# Shaping a minibinder against a Zhongshania PBP domain protein

Let's begin with the surface our binder covered, on a PBP domain-containing protein from Zhongshania aliphaticivorans. It combined helices and loops, with hydrophobic side chains lying among arginines and histidines. All the structures were modelled, and every verdict on binding came from a computed rating of the interface, not a measurement.

Target sequence: MTGIAGLPVCQFIICLRQRAIHTLLLLLASINAFGNAGDNAEPSFVVVVNKTVPEARLTPVDLRAIFSIRKRSWSDGSPIRVFVLQESDSLHHQFCQSALHSYPYVLRDHWDRMTFSGTGVAPTVVKNQQEMVHMVVKTPGAIGYVHTSSILDENHNLTVTYSYPERSYSYSEEQ

Starting binder, 71 residues: MIEAMRAFFRELLRRRPDRPETERLVEEFLRENPGIGPEADPFVSFMSLYLDDPDVDEEEALRDFDLFFSN

Folding the sequences together gives this model.
Amino acid sequence: MTGIAGLPVCQFIICLRQRAIHTLLLLLASINAFGNAGDNAEPSFVVVVNKTVPEARLTPVDLRAIFSIRKRSWSDGSPIRVFVLQESDSLHHQFCQSALHSYPYVLRDHWDRMTFSGTGVAPTVVKNQQEMVHMVVKTPGAIGYVHTSSILDENHNLTVTYSYPERSYSYSEEQ
Amino acid sequence: MIEAMRAFFRELLRRRPDRPETERLVEEFLRENPGIGPEADPFVSFMSLYLDDPDVDEEEALRDFDLFFSN
């Protein structure tokens, strides 16, 4: 058997790591496949902000900046208050994958390191989507996310700024 | 190894390659640096938070990298 120095073993090891990396990159790219399934139904989730937030629309780039805590102020200078669901929550996983293109544990570790070093303020964790809606409604500058069904009956003083799959509530199709 | 990852991240932030080229460059980097080991997945996941943002401040992104990977 060609051992550690043999090309077949080296090639095999490289291929295994290549597949793991491709799986991660394919997970990032497979966000498009989720959109295919979502065309037959309402968006799976929406990003919502408090009525005081001046931004009407947010892009996935904006969401990554906000939830990685590098964007900390709205356009009017007011502070952004970030809320997230628990790390075990399936919507949290979907949001991290589809909008942030990152693993929940990577984000949690990032936030924890900012807290310990004093270089940023980690998101506030809410227990469930009802608490998410409540906290976003009551907190100036707040941003969070919920299943679309959590706001269908709403007059909660929320603004929907992003929909997954990417749609806005006031829009022309296919944009 | 962390230094190599940092230099690579900085290069991607400077060059701003499009998504297909970024994916190719990441794949090549990881292939050429098998010693990165278990840090490969968190590295790719971390970079994804920054790479599509044309307005990202390079210094801030590298500071966040240093905080995340090497105190």
């Amino acid at each position: 058997m060609t051992g550690i120095a043999g090309l077949p073993v080296c090639q095999f090891i490289i291929c295994l790591r290549q597949r793991a990396i491709h799986t991660l990159l394919l997970l990032l790219a497979s966000i498009n496949a989720f959109g295919n399934a979502g065309d037959n139904a309402e968006p799976s989730f929406v990003v919502v902000v408090n009525k005081t937030v001046p931004e009407a629309r947010l892009t996935p780039v904006d969401l990554r900046a906000i939830f990685s805590i590098r964007k900390r102020s709205w356009s009017d200078g007011s502070p952004i208050r970030v809320f997230v669901l628990q790390e075990s929550d399936s919507l949290h996983h979907q949001f991290c994958q589809s909008a942030l293109h990152s693993y929940p544990y990577v984000l949690r570790d990032h936030w924890d390191r900012m807290t310990f070093s004093g270089t940023g303020v980690a998101p506030t964790v809410v227990k469930n989507q009802q608490e998410m809606v409540h906290m976003v409604v009551k907190t100036p500058g707040a941003i969070g996310y919920v299943h679309t069904s959590s706001i269908l009956d709403e007059n909660h003083n929320l603004t929907v700024t992003y929909s997954y799959p990417e749609r806005s509530y006031s829009y022309s199709e296919e944009q | 190894m962390i230094e190599a990852m940092r230099a690579f991240f900085r290069e991607l932030l400077r060059r701003r390659p499009d998504r297909p080229e970024t994916e190719r460059l990441v794949e090549e980097f990881l292939r050429e640096n098998p010693g990165i080991g278990p840090e490969a997945d968190p590295f790719v996941s971390f970079m994804s938070l920054y790479l599509d943002d044309p307005d990202v401040d390079e210094e801030e992104a590298l500071r966040d990298f240093d905080l995340f990977f090497s105190n």

The binder's third helix lay against target residues 101 to 107 and reached Ser68 and Arg70. The next binder loop made salt bridges to target Arg64 and Arg70, and the fourth helix met target His110, Arg113 and Met114. A script chose the substitutions, all in the binder, and each mutant was built from the current lead, initially the starting design.

## 1. Positions 49, 64 and 68

Leu49Val, Asp64Ala and Phe68Gln together were predicted to weaken binding sharply. Leu49 had packed against target Ser68, Ser102 and Leu107, Asp64 against His110, and Phe68 against Val106, Asp109 and His110. No reliable pose emerged. Lost hydrophobic packing was a plausible cause, though we could not divide the blame.

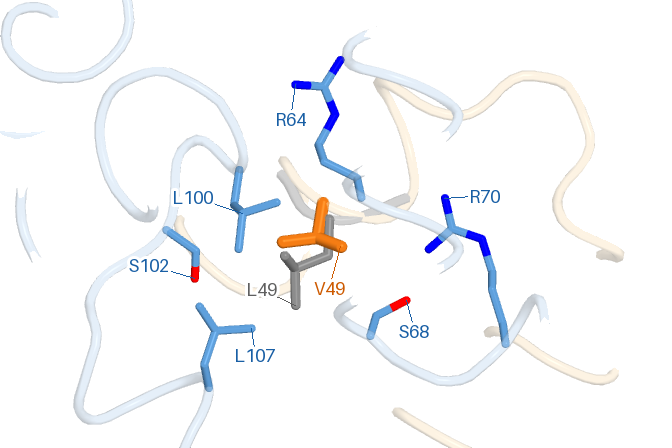
Leu49Val laid onto the earlier pose near target Ser68, Ser102 and Leu107, with the old side chain gray, the new one orange and target residues blue. Here and below, any dashes link polar atoms that lie close in one sampled model; a bond that most other predictions lack is treated as absent in the text.

## 2. Positions 27, 37 and 67

Glu27Asp, Gly37Ile and Leu67Asp scored far below the current lead. Asp67 kept the backbone hydrogen bond to target Arg113 but lost the leucine's packing on Arg113 and Met114, as one might expect of a short, charged group. Asp27 also lost the glutamate's contacts with target Gln18 and His22, while position 37 stayed off the interface.

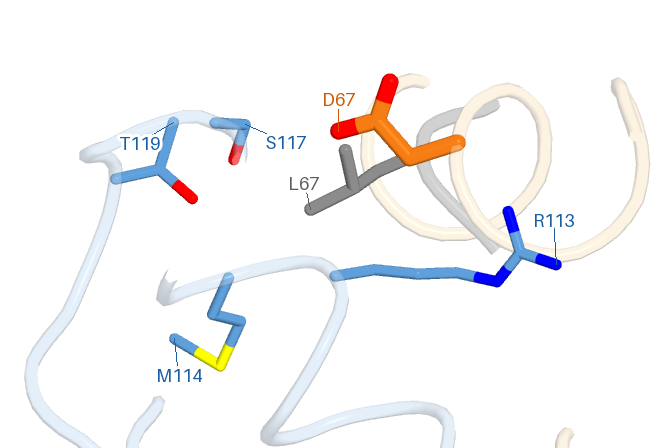
Leu67Asp beside target Arg113, Met114 and Ser117.

## 3. Positions 23 and 46

Glu23Asn with Phe46Gln was expected to hurt binding. Both original residues had only grazed the target. Gln46 gained a hydrogen bond to target His110, but the binder shifted, its Ser45 lost the hydrogen bonds to target Ser102 and Tyr103, and its Arg19 approached the like-charged target Arg64. One new bond apparently could not pay for that.

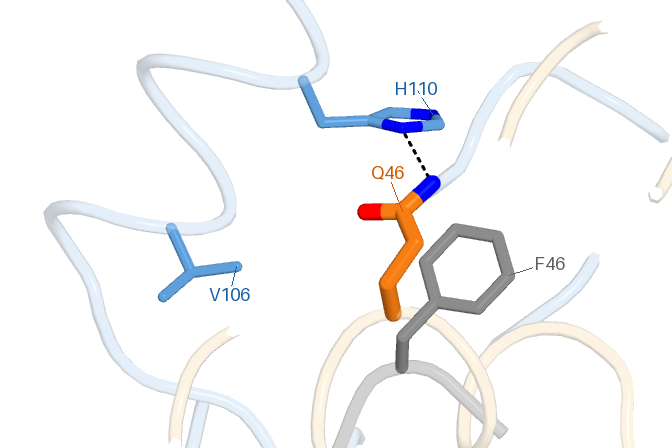
Phe46Gln beside target Val106 and His110.

## 4. Positions 31 and 50

Arg31Asn and Tyr50Phe scored below the current lead. Phe50 still packed on target Arg70 without the hydroxyl, and Asn31 gave up only a glancing contact with target Gln18. Farther away, binder Leu67 lost its packing on target Met114, which may have contributed.

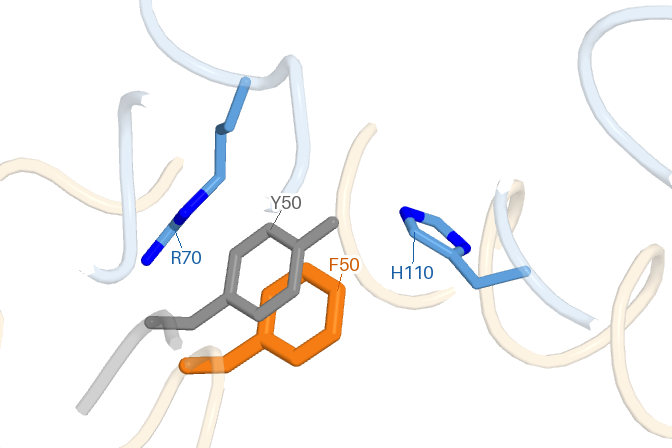
Tyr50Phe with target Arg70 and His110.

## 5. Positions 49 and 53

For Leu49Tyr with Asp53Ser, the prediction was much weaker binding. The binder could no longer be placed with confidence. Tyrosine may have crowded the leucine's site among target Ser68, Ser102 and Leu107, and neutral serine could not reproduce the aspartate's salt bridge to target Arg70.

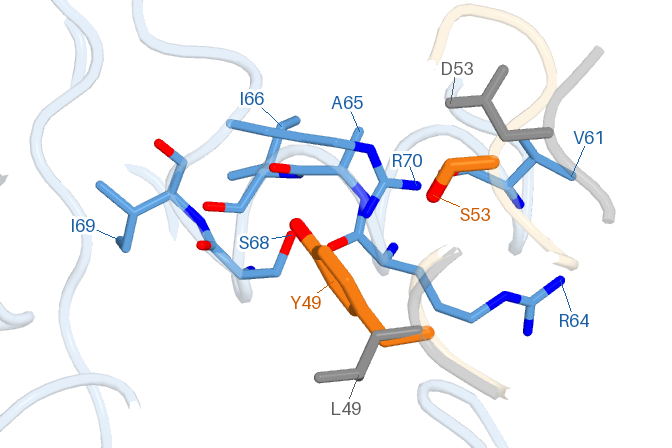
Leu49Tyr and Asp53Ser laid onto the earlier pose near target Val61, Ser68 and Arg70.

## 6. Positions 27, 45 and 67

Glu27Arg, Ser45Phe and Leu67Tyr were expected to hurt badly, and gave no dependable pose. Ser45 had hydrogen-bonded to target Ser102 and the backbone of Tyr103, a job a phenyl ring cannot do. But this mutant also reversed a charge beside target His22 and enlarged the residue against target Met114, so the cause stayed open.

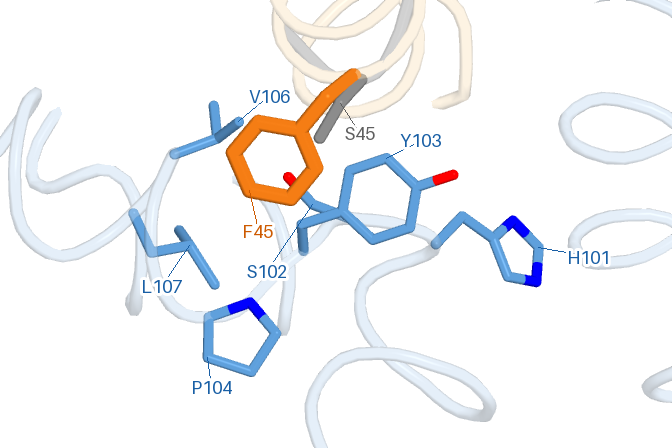
Ser45Phe laid onto the earlier pose near target Ser102, Tyr103 and Val106.

## 7. Positions 45 and 53

Ser45Ile plus Asp53Ala scored far below the current lead, again without a trustworthy pose. The pair removed the hydroxyl facing the target's Ser102 loop and the carboxylate paired with target Arg70. Such polar contacts depend on geometry and may have held the binder in register.

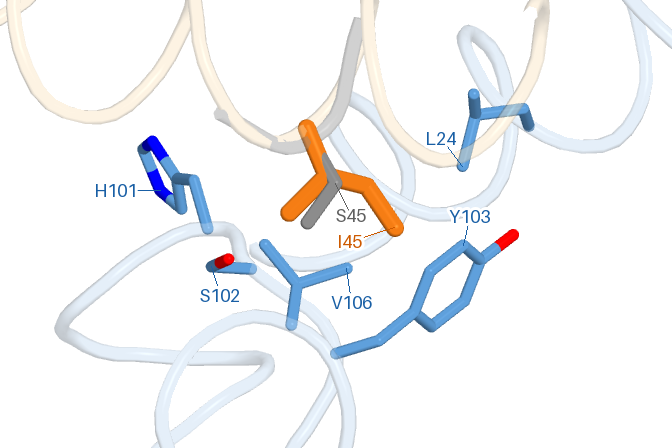
Ser45Ile laid onto the earlier pose near target Ser102, Tyr103 and Val106.

## 8. Positions 44 and 46

Val44Ala and Phe46Tyr were predicted to weaken binding greatly. Val44 had made no lasting target contact, and Phe46 had only brushed target Val106 and His110, yet the mutant's placement became uncertain. Those contacts did not explain so large a drop.

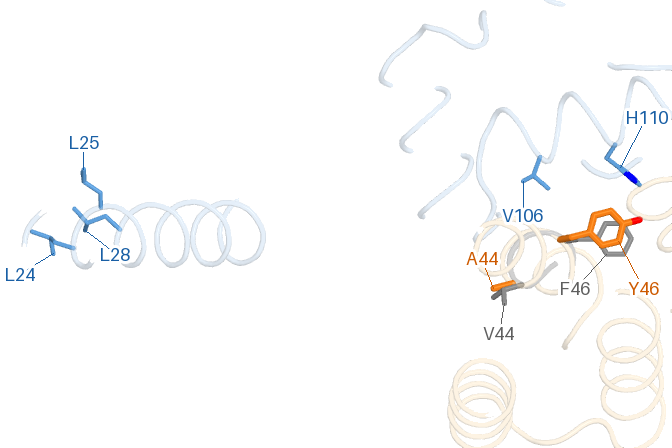
Val44Ala and Phe46Tyr with target Leu24, Leu28, Val106 and His110.

## 9. Positions 45, 48 and 50

Ser45Tyr, Ser48Tyr and Tyr50Gln were expected to hurt. The binder took a different pose. Tyr45 packed on target Ser102, Val106, Leu107 and His110 without the serine's hydrogen bonds, position 48 left target His101 for Ile13, and Gln50 hardly reached target Arg70. The new aromatic packing seemed a poor trade for the original fit.

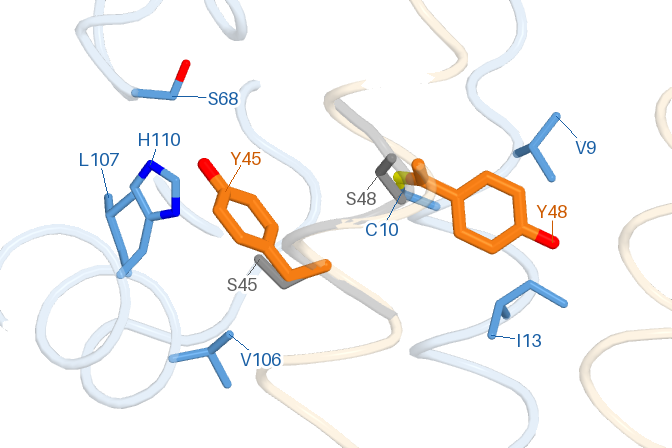
Ser45Tyr and Ser48Tyr, with the old binder laid onto the new pose, near target Ile13, Val106, Leu107 and His110.

## 10. Positions 19 and 60

Arg19Lys with Glu60Asp scored about level with the current lead, which we kept. Both substitutions preserved charge and dropped only faint contacts, with target His101 and Arg70 respectively. The pose shifted, and binder Asp41 settled against target Tyr103, to no evident advantage.

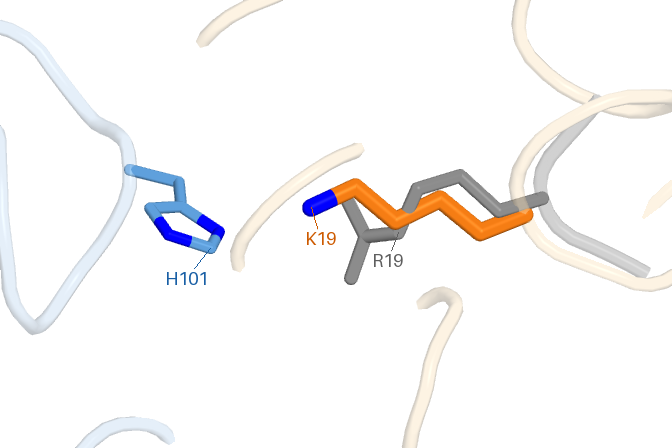
Arg19Lys near target His101.

## 11. Positions 26 and 68

Val26Ile and Phe68Tyr were predicted to strengthen binding, and this mutant became the current lead. Tyr68 kept the ring's packing on target Val106, Asp109 and His110, and the backbone bond to Arg113, while adding a hydrogen bond to Asp109. A hydroxyl beside a carboxylate offered an attractive explanation. Still, Ile26 now grazed target Ile21 and the pose shifted, bringing binder Asp41 onto target Tyr103, so tyrosine could not take sole credit.

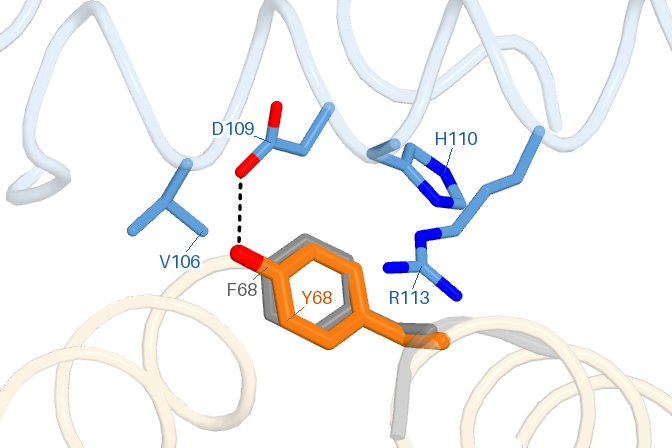
Phe68Tyr among target Val106, Asp109, His110 and Arg113.

## 12. Positions 19, 40 and 54

Arg19Ile, Ala40Glu and Pro54Gly scored below the new lead. Ile19 removed a positive charge from near target Arg64, which might seem helpful, and none of the new residues held a target contact. The pose shifted, but the contacts left the decline unexplained. Glycine may have loosened the loop carrying binder Asp52 and Asp53.

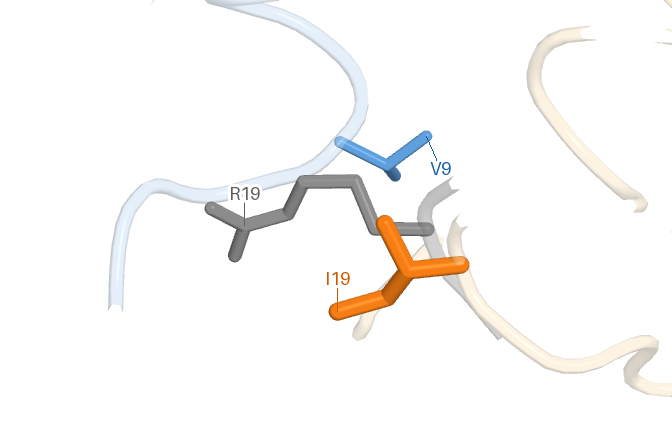
Arg19Ile, with the old binder laid onto the new pose, near target Val9.

## 13. Positions 67 and 68

Leu67Phe with Tyr68Trp was expected to hurt severely, and no convincing pose remained. Leu67 had fitted against target Arg113, Met114 and Ser117, and Tyr68 had bonded to target Asp109. Enlarging both neighbors may have overfilled this patch, besides removing the hydroxyl.

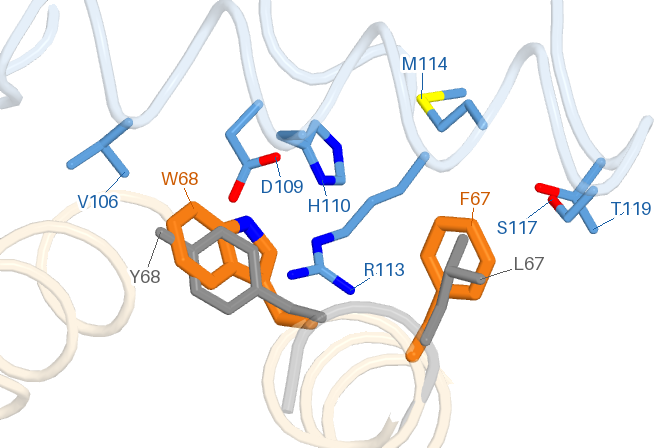
Leu67Phe and Tyr68Trp with target Asp109, His110, Arg113 and Met114.

## 14. Positions 2, 45 and 58

Ile2Ser, Ser45Phe and Glu58Asp were predicted to weaken binding by a wide margin. Only position 45 touched the target, exchanging its hydrogen bonds for packing on target Ser102, Val106, Leu107 and His110. As the binder shifted, its Asp41, Ser48 and Leu49 lost contacts with the target's His101 to Tyr103 loop. New bonds from binder Glu39 to target Arg113 and binder Tyr68 to target His110 did not compensate. The ring probably pried the helix away from that loop.

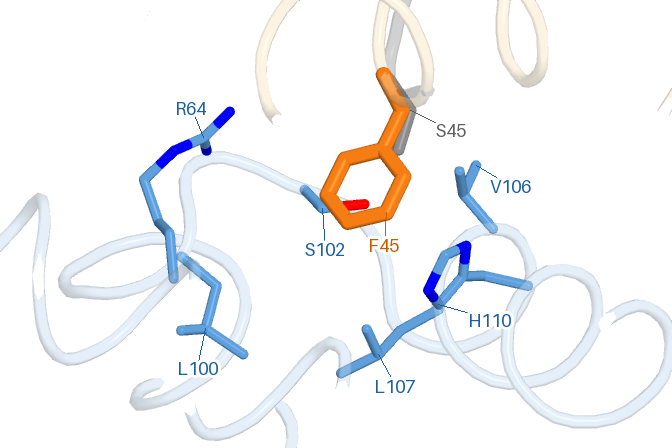
Ser45Phe, with the old binder laid onto the new pose, near target Ser102, Val106, Leu107 and His110.

## 15. Positions 23 and 64

Glu23Met and Asp64Glu scored far below the current lead. Position 23 stayed clear of the target, and Glu64 still packed on target His110. The pose shifted and binder Leu67 lost target Met114, as in mutant 4, though that hardly accounted for the size of the drop.

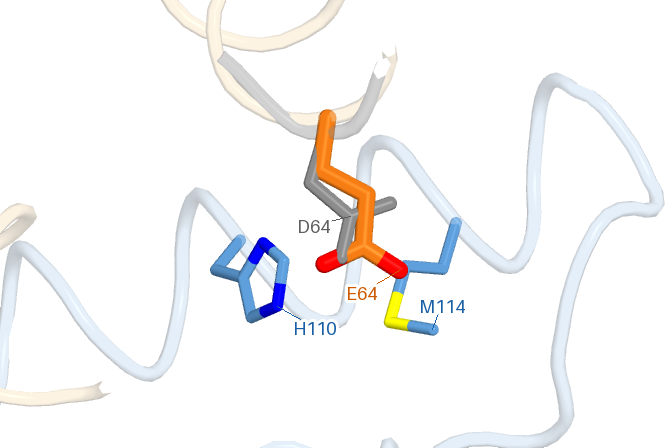
Asp64Glu beside target His110 and Met114.

## 16. Positions 16, 36 and 41

Arg16Gly, Ile36Val and Asp41Ala were expected to help, and this mutant became the current lead. Loop positions 16 and 36 had no steady target contact before or after. Asp41 had packed on target Tyr103, whereas Ala41, in a shifted pose, only brushed target Leu27, Tyr103 and Tyr105. Removing a charge from those largely nonpolar surroundings may have helped, but no mutant tested that alone.

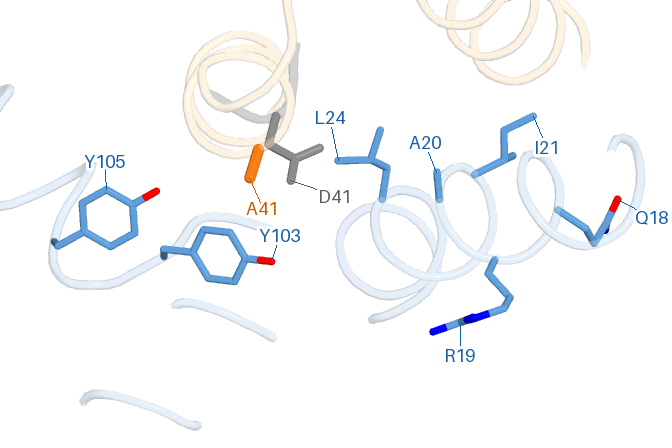
Asp41Ala near target Leu24, Tyr103 and Tyr105.

## What this target wanted

Mutant 16 was the best design overall, scoring far above the start with a confidently modelled interface. It carried Val26Ile and Phe68Tyr along with Arg16Gly, Ile36Val and Asp41Ala.

Final binder: MIEAMRAFFRELLRRGPDRPETERLIEEFLRENPGVGPEAAPFVSFMSLYLDDPDVDEEEALRDFDLYFSN

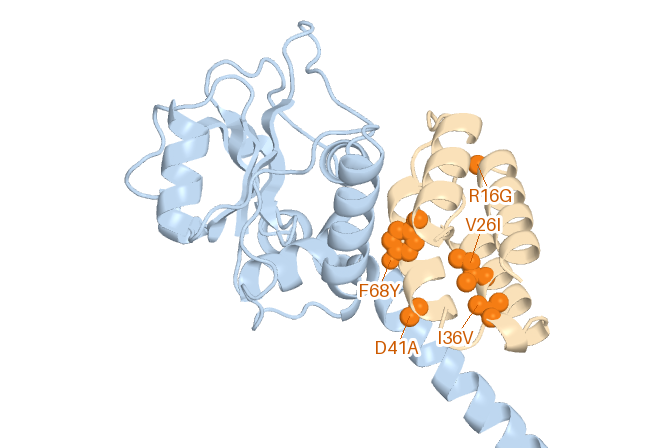
The final complex, with the target pale blue, the binder pale orange and side chains that differ from the start as orange spheres.

So what did the predictions favor? Since substitutions always came in groups, the answer is a set of patterns. In the binder's third helix, they favored a small hydrogen-bonding serine at 45 against target Ser102 and Tyr103, and leucine at 49 against target Ser68, Ser102 and Leu107. Around these, binder Val44 packed on target Leu27, Ser48 bonded to the backbone of target His101, and Tyr50 lay on target Arg70. Binder Asp52 and Asp53 supplied negative charges for target Arg64 and Arg70.

In the fourth helix, the predictions favored aspartate at 64 against target His110, leucine at 67 against target Arg113 and Met114, and tyrosine at 68 to pack on target Val106 and His110 while bonding to Asp109. The binder's closing Ser70 and Asn71 added hydrogen bonds to target Arg113.

The predictions argued against bulk at binder position 45, replacing Phe46 or either interface leucine, neutralizing Asp53, and putting glutamine or tryptophan at 68. They favored keeping the close fit to the target's Ser102 loop and His110 helix, because new contacts did not make up for disturbing it.